# Nanobody edits against a GtrA/DPMS transmembrane domain-containing protein

The target was a GtrA/DPMS transmembrane domain-containing protein from unclassified Thermoplasmatales.

Target sequence (possibly a single domain): MISHRLRDRMVELIRKNLFRSIKYSLSGYLGFFVLEIVTYLGLRLLGYSRIVEIDAVAFFTGVSLEFLVNEYWTTRNEGFHESSLRGIFIRLGKFQVLNLLGNIIAISIQLSLLHFFGIYPLLGNIIGSAIAFPFNYIIQMKSVWKINVVN

Starting nanobody, numbered sequentially: DVQLVESGGGLVNPGGSLRLSCAASGRTISNYNMGWFRQAPGKEREFVVAIFNHFFGDDAVSLEGRFTISRDNAKNTVYLQINSLRPEDTAVYYCASSGGRGGGGIRPLGAFAYWGQGTLVTVSS

A model of the two together, with the target as the first chain:
Amino acid sequence: MISHRLRDRMVELIRKNLFRSIKYSLSGYLGFFVLEIVTYLGLRLLGYSRIVEIDAVAFFTGVSLEFLVNEYWTTRNEGFHESSLRGIFIRLGKFQVLNLLGNIIAISIQLSLLHFFGIYPLLGNIIGSAIAFPFNYIIQMKSVWKINVVN
Amino acid sequence: DVQLVESGGGLVNPGGSLRLSCAASGRTISNYNMGWFRQAPGKEREFVVAIFNHFFGDDAVSLEGRFTISRDNAKNTVYLQINSLRPEDTAVYYCASSGGRGGGGIRPLGAFAYWGQGTLVTVSS
């Protein structure tokens, strides 16, 4: 067996996953920043009476931007990228739904830690996000762009 | 264990002013969205004023300019100043706190999880 070829393949796989996960994380941070700006502007322009609509628009806008960054940057040279309008909207829809479910799970973990164990909310948010992030990353890469990160 | 205790309610004349207090225990109020709501008899609970924590700083949002919110972090107390009181301001006023920290994470800004028992404000007609 040529160990040089196996070692080079292992290094390449590790390097691709590391860079992809960094790009994925940065896109999430950008999406969060946009979400905060949309929420701030919504409260200034529309007031609290529209808070449900403001939160919904902020989430949709932030996650849509996050999707676009991942579509055209994080996964640019790998995975499934059907260029039709239908294909893009299907991937966007998957990304939106998976992000919403991930947020619901993370919030549920945080509230359970606070309610049953009295854990300080910042620590609970960190714990919930740390648990949710690997599964969200793995699930989204596979479901949205057909990239298997576990192999 | 989070507790919010309102005080300062009472009977006031139209055009007067009143300051309500909300003493908090079980958390440090500077780290959370804090707000005031009111409920008049037969009506739904209505937003009055809140401080929202954002990534880039805190922002106060009010129903009207007559309502002002402030914090005293040393006393762990939030205040509602009501100016130019009107008979339609008659309601039970509730202090509220968000379930998670403001200024980040996954939580919608409109999620207030902890509530006080309320203090009655009556404006004579």

All structures and binding effects below are computed estimates that would require experimental confirmation.

## CDR3 and CDR1

G110I was computed to weaken binding relative to the starting nanobody, which remained the template (the best design so far). The backbone of Gly110, in CDR3, had hydrogen-bonded to target Tyr48 and Asp55, whereas the variant could not be placed reliably. A branched side chain may have obstructed this close backbone approach.

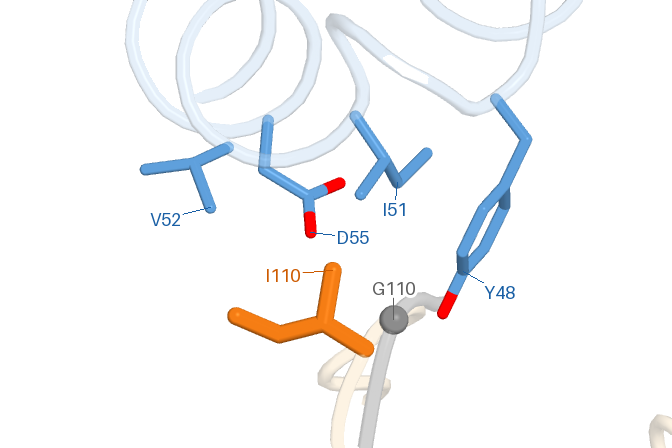
G110I near target Tyr48 and Asp55, with old side chains in gray, new ones in orange and target residues in blue. Dashes in these pictures mark polar contacts in a single prediction; the description keeps to bonds found in a majority of the models.

Checked in silico, N31T/Y32F/G105E looked like an upgrade and became the template. In CDR1, position 31 had no stable contact before or after, and position 32 lost a marginal one with target Tyr120. In CDR3, Gly105 had grazed target Phe32, while Glu105 lay lightly against target Asn103, Ala106, Ile107, Asn125 and Ser129. The pose shifted, and binder Ile106 gained packing on target Leu35. Glutamate could suit the polar members of this patch, but no edit was tested separately.

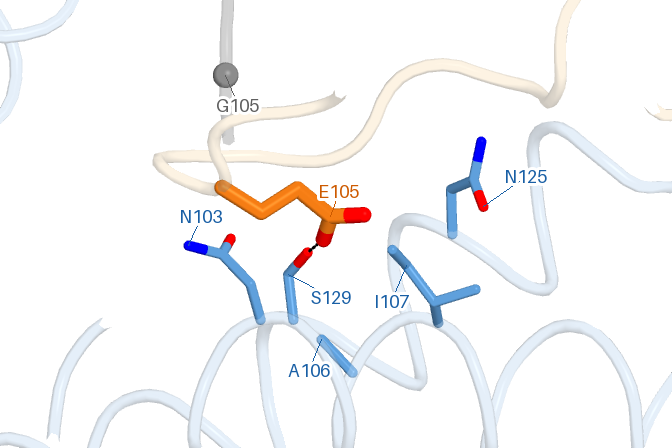
G105E near target Asn103, Ile107, Asn125 and Ser129, with the two designs superimposed.

The G99N/P108E/G110S variant was predicted to bind far worse, with no credible pose. In the template's CDR3, Gly99 brushed target Asn125, while Pro108 packed on target Asp55 and the Gly110 backbone hydrogen-bonded to it. A glutamate beside that aspartate might be repelled, although the loss of either glycine could also have mattered.

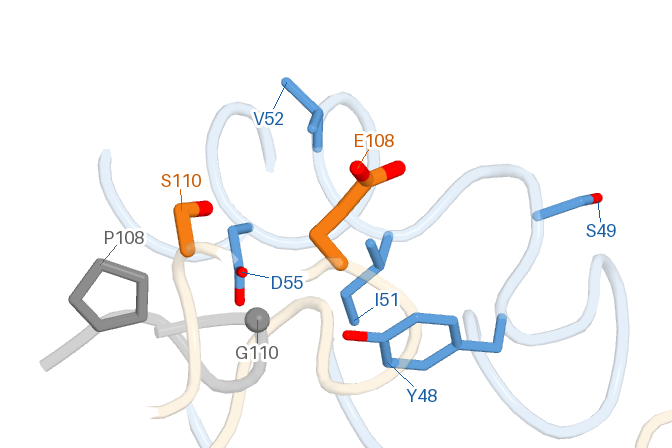
P108E and G110S near target Tyr48 and Asp55, with the two designs superimposed.

For I106T, the calculation gave weaker binding. Ile106 had packed on target Leu35 and Phe59 and made a backbone hydrogen bond to target Asn103. Thr106 only skimmed target Asn103 and Ala106. The pose moved, and binder His54 gained packing on target Thr39, but binder Arg107 lost its hydrogen bond to target Asn125. Threonine was probably too small and polar for this hydrophobic patch.

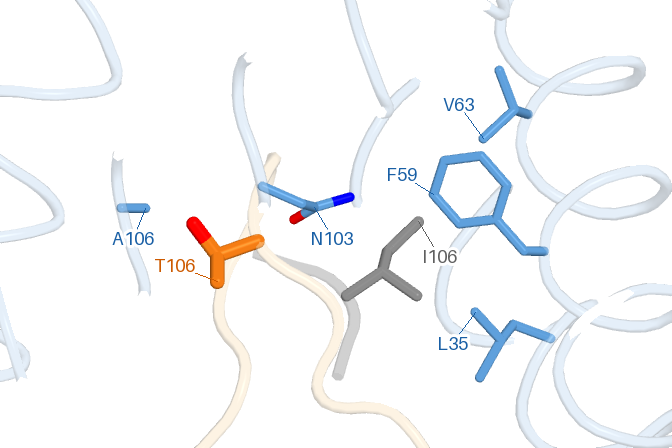
I106T among target Leu35, Phe59, Asn103 and Ala106.

In silico, P108L appeared to be a major downgrade. Pro108 had rested against target Asp55, and with leucine no dependable complex emerged. Because proline restricts the backbone, its ring may have held CDR3 in the shape needed to approach that aspartate.

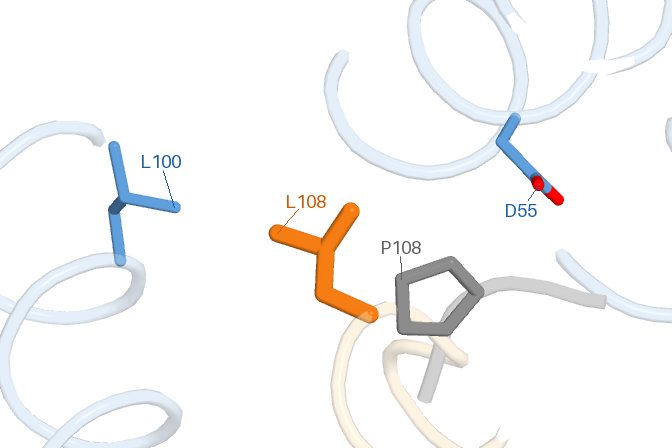
P108L near target Asp55 and Leu100, with the two designs superimposed.

## CDR2 and CDR3

The F55N variant probably bound far worse, according to the model. Phe55, in CDR2, had packed on target Phe33 and Glu36, with a backbone hydrogen bond to the latter. The asparagine variant found no convincing placement. Since asparagine could in principle make the same backbone bond, the missing aromatic surface was the likelier cause.

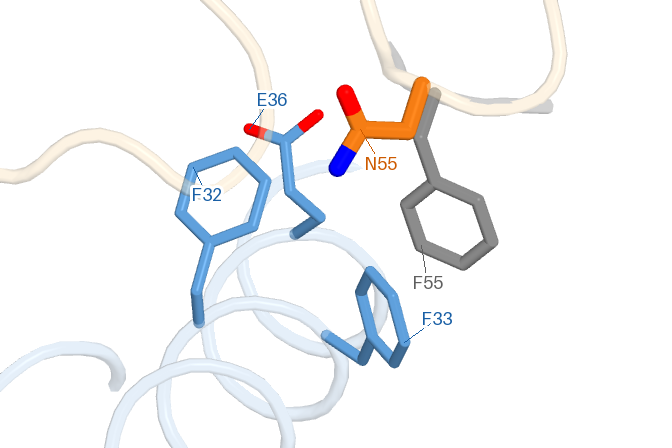
F55N beside target Phe32, Phe33 and Glu36, with the two designs superimposed.

The computed result for E105R/R107Y/P108L was much weaker binding, without a reliable pose. These edits reversed the charge at position 105 and replaced Arg107, which had packed on target Ile107 and hydrogen-bonded to target Asn125. P108L alone had already caused a large predicted loss, so little could be concluded about the other two.

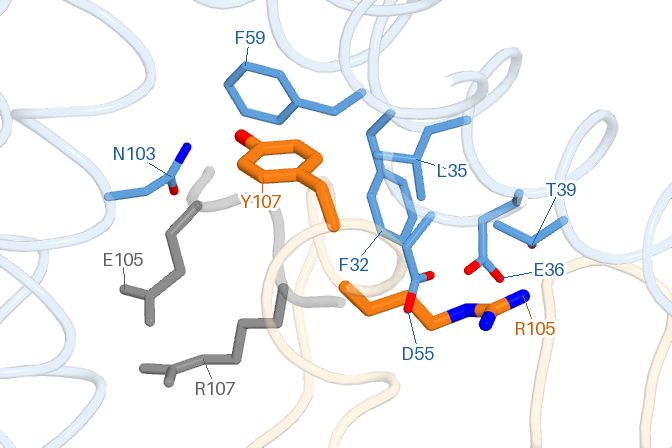
E105R and R107Y with target Phe32, Leu35, Glu36 and Asp55, with the two designs superimposed.

When R101D was modelled, it came out as a downgrade. Arg101, in CDR3, had only grazed target Phe32. Asp101 packed on target Leu122 and Asn125 and hydrogen-bonded to the latter, while binder Arg107 lost its packing on target Ile107. The new contacts may not have repaid that loss or the cost of placing a carboxylate against leucine.

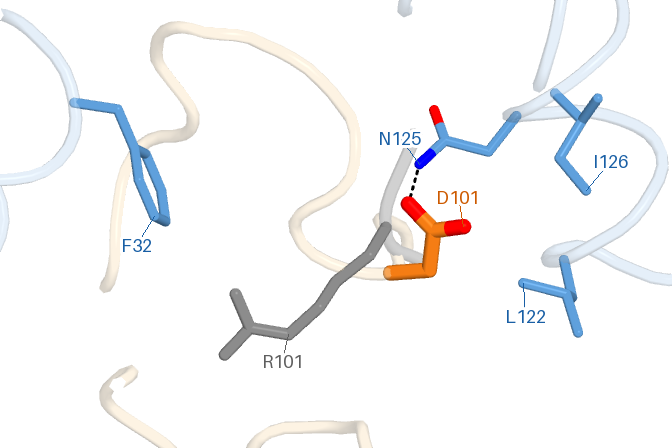
R101D near target Phe32, Leu122 and Asn125.

The I106Y variant was expected to bind about equally and was not adopted. Tyr106 preserved the isoleucine's contacts with target Leu35, Phe59 and Asn103, added packing on target Gly31, Phe32 and Val63, and hydrogen-bonded to target Glu66. However, binder Arg107 lost its hydrogen bond to target Asn125, which may have offset these gains. Taken with I106T, this suggested that the site needed hydrophobic bulk and had room for a ring.

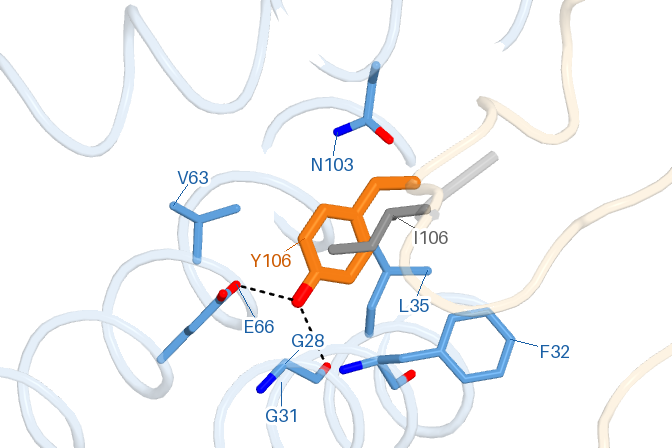
I106Y among target Gly31, Phe32, Leu35, Val63 and Glu66.

Much weaker binding was computed for P108N. The proline's packing on target Asp55 gave way to an uncertain placement of the nanobody, even though asparagine can donate hydrogen bonds to a carboxylate. With polar and hydrophobic replacements both faring poorly, the shape of proline seemed to be what mattered.

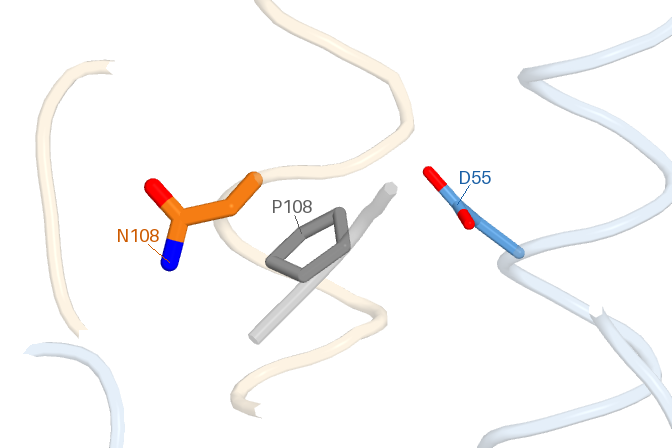
P108N beside target Asp55.

Evaluated in silico, R101G/L109F looked like a severe downgrade and yielded no trustworthy pose. Arg101 had made only slight contact with target Phe32, while Leu109, also in CDR3, had packed on target Thr39 and hydrogen-bonded through its backbone to target Asp55. Another glycine might have loosened the glycine-rich loop, but its effect could not be separated from that of the phenylalanine.

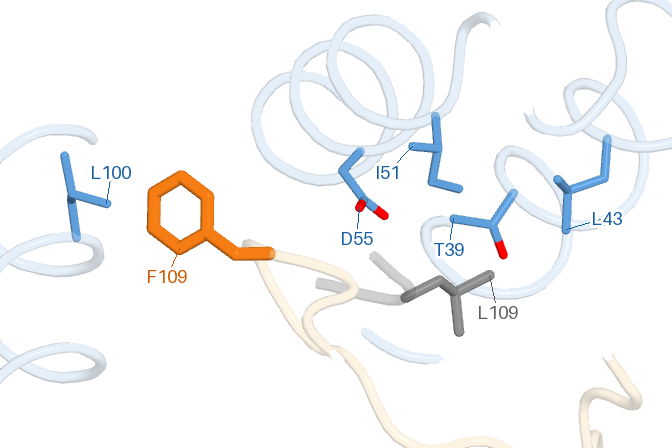
L109F near target Thr39, Leu43 and Asp55, with the two designs superimposed.

The R101A/R107G/L109I variant was predicted to bind less well. Ala101 made no lasting contact, and Gly107 retained only a trace of the arginine's packing on target Ile107, without the hydrogen bond to target Asn125. Ile109 kept the leucine's contacts and also packed on target Asp55. In the shifted pose, binder Ile106 left target Leu35 and Phe59 for target Ile107. Removing the arginines plausibly unsettled the loop, though no edit was isolated.

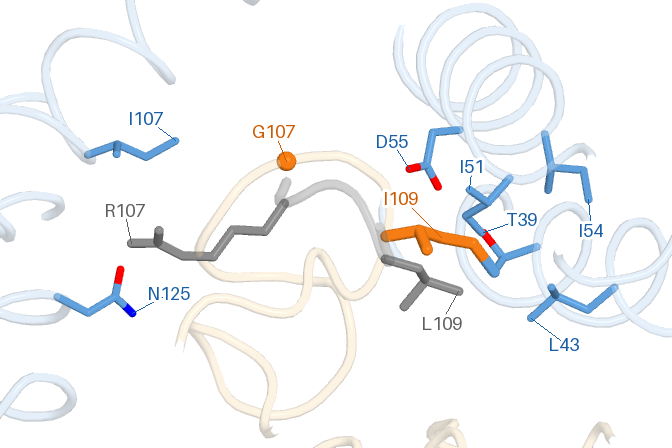
R107G and L109I with target Thr39, Asp55, Ile107 and Asn125.

Calculations for R101L/P108L indicated far weaker binding and no well-defined complex. The edits replaced the arginine that brushed target Phe32 and the proline that lay on target Asp55. Losing the proline was probably sufficient, so leucine at position 101 could be said only to have offered no rescue.

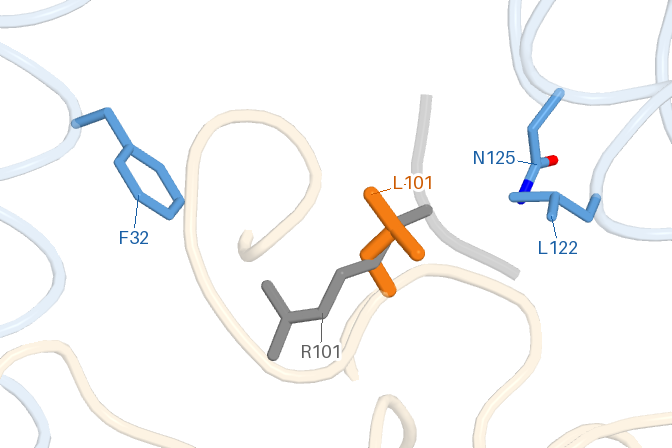
R101L near target Phe32, Leu122 and Asn125, with the two designs superimposed.

## Aromatic positions and their neighbors across the loops

On modelling, G26T/F112K appeared to be a large downgrade, with no reliable placement. Gly26, in CDR1, had lightly touched target Tyr120, and Phe112, in CDR3, had packed on target Tyr48. A flexible, charged lysine would be a poor substitute in that aromatic contact, although the threonine may have contributed.

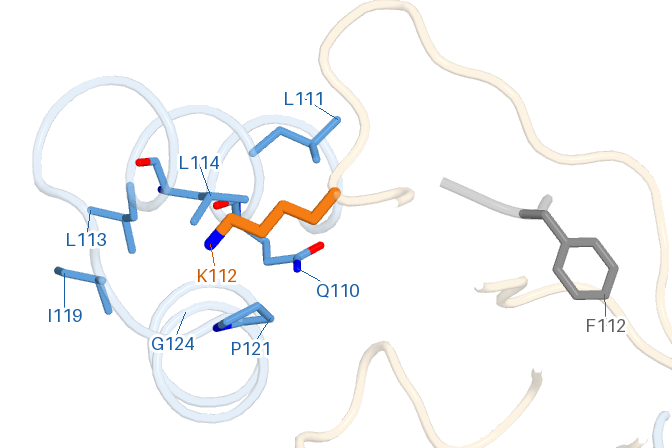
F112K with target Gln110, Leu114 and Pro121, with the two designs superimposed.

The H54Q/F55V variant was likely, by prediction, to bind much worse, and its pose was unresolved. In CDR2, His54 had hydrogen-bonded to target Glu36 and packed on it and on target Tyr40, while Phe55 lay against target Phe33 and Glu36. As with F55N, removing the phenyl ring was a plausible cause, but the histidine's share remained unknown.

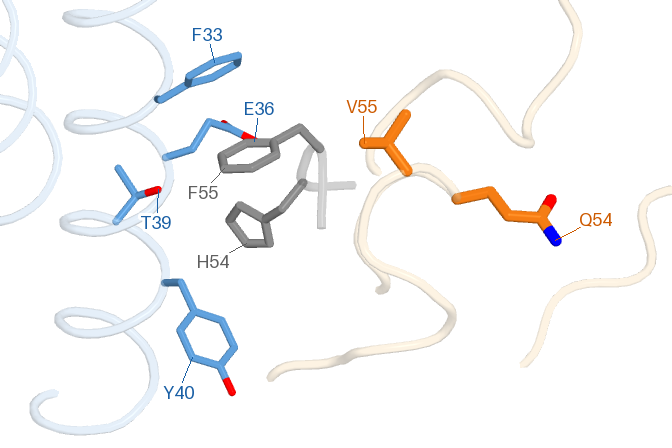
H54Q and F55V near target Phe33, Glu36 and Tyr40, with the two designs superimposed.

For L109Y/F112W, tighter binding was computed, and this design became the template. Tyr109 kept the leucine's packing on target Thr39 and backbone bond to target Asp55, and additionally packed on and hydrogen-bonded to target Glu36. Trp112 hydrogen-bonded to target Tyr48, where phenylalanine had packed. Elsewhere, binder Glu105 gained packing on target Ala106, and binder His54 lost its packing on target Glu36.

Both new side chains combined a ring with a hydrogen-bond donor, which may have suited these partly polar sites. The phenylalanine in R101G/L109F had lacked that donor, but the accompanying edits prevented a clean comparison, and neither new edit could be credited alone.

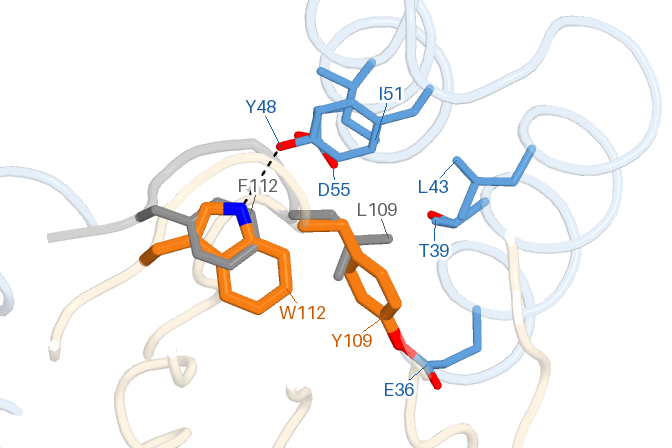
L109Y and F112W with target Glu36, Thr39, Tyr48 and Asp55.

Assessed in silico, R27F looked like an upgrade and was carried forward. Arg27, in CDR1, had packed on target Tyr120, whereas Phe27 packed on target Pro121. Binder Val2 gained packing on target Leu114, binder Thr28 formed a hydrogen bond to target Tyr120, and binder Glu105 exchanged packing on target Ala106 for target Asn125. Aromatic rings stack well on proline, which may have drawn this edge of the nanobody closer.

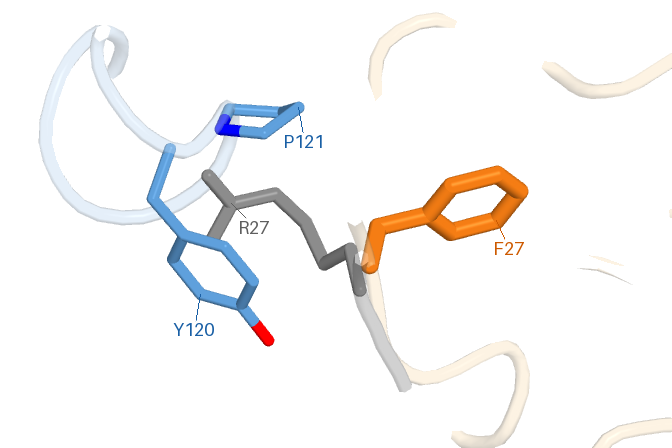
R27F beside target Tyr120 and Pro121, with the two designs superimposed.

## The interface as a whole

The best design carried R27F/N31T/Y32F/G105E/L109Y/F112W. It was predicted to bind far better than the starting nanobody, and its modelled interface was moderately confident.

Final sequence: DVQLVESGGGLVNPGGSLRLSCAASGFTISTFNMGWFRQAPGKEREFVVAIFNHFFGDDAVSLEGRFTISRDNAKNTVYLQINSLRPEDTAVYYCASSGGRGGGEIRPYGAWAYWGQGTLVTVSS

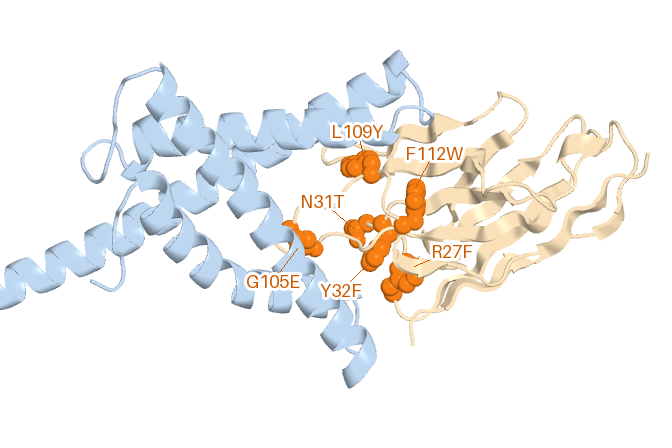
The final complex, with the target in pale blue, the nanobody in pale orange and side chains differing from the start as orange spheres.

The predictions favored a CDR3 that kept Pro108 and Gly110 against target Asp55, with a sizeable hydrophobic residue at position 106, isoleucine or tyrosine, on target Leu35 and Phe59. Tyr109 and Trp112 were favored as a pair, offering hydrogen bonds to target Glu36 and Tyr48. In the final model, binder Arg101 formed a salt bridge with target Glu36, Glu105 hydrogen-bonded to target Ser129, and Arg107 to target Gln110 and Asn125, although the evidence for the latter two binder residues came only from combined edits.

Outside CDR3, the predictions favored phenylalanine at position 55, against target Phe33 and Glu36, and at position 27, against target Pro121. Binder Phe37, Phe47 and Phe52 on target Tyr48, Phe56 on target Tyr40, and the salt bridge from binder Asp59 to target Arg44 persisted but were never varied. The predictions argued against replacing Pro108, adding bulk at position 110, shrinking positions 55 or 106, or placing aspartate at position 101. Additional contacts did not by themselves ensure better predicted binding.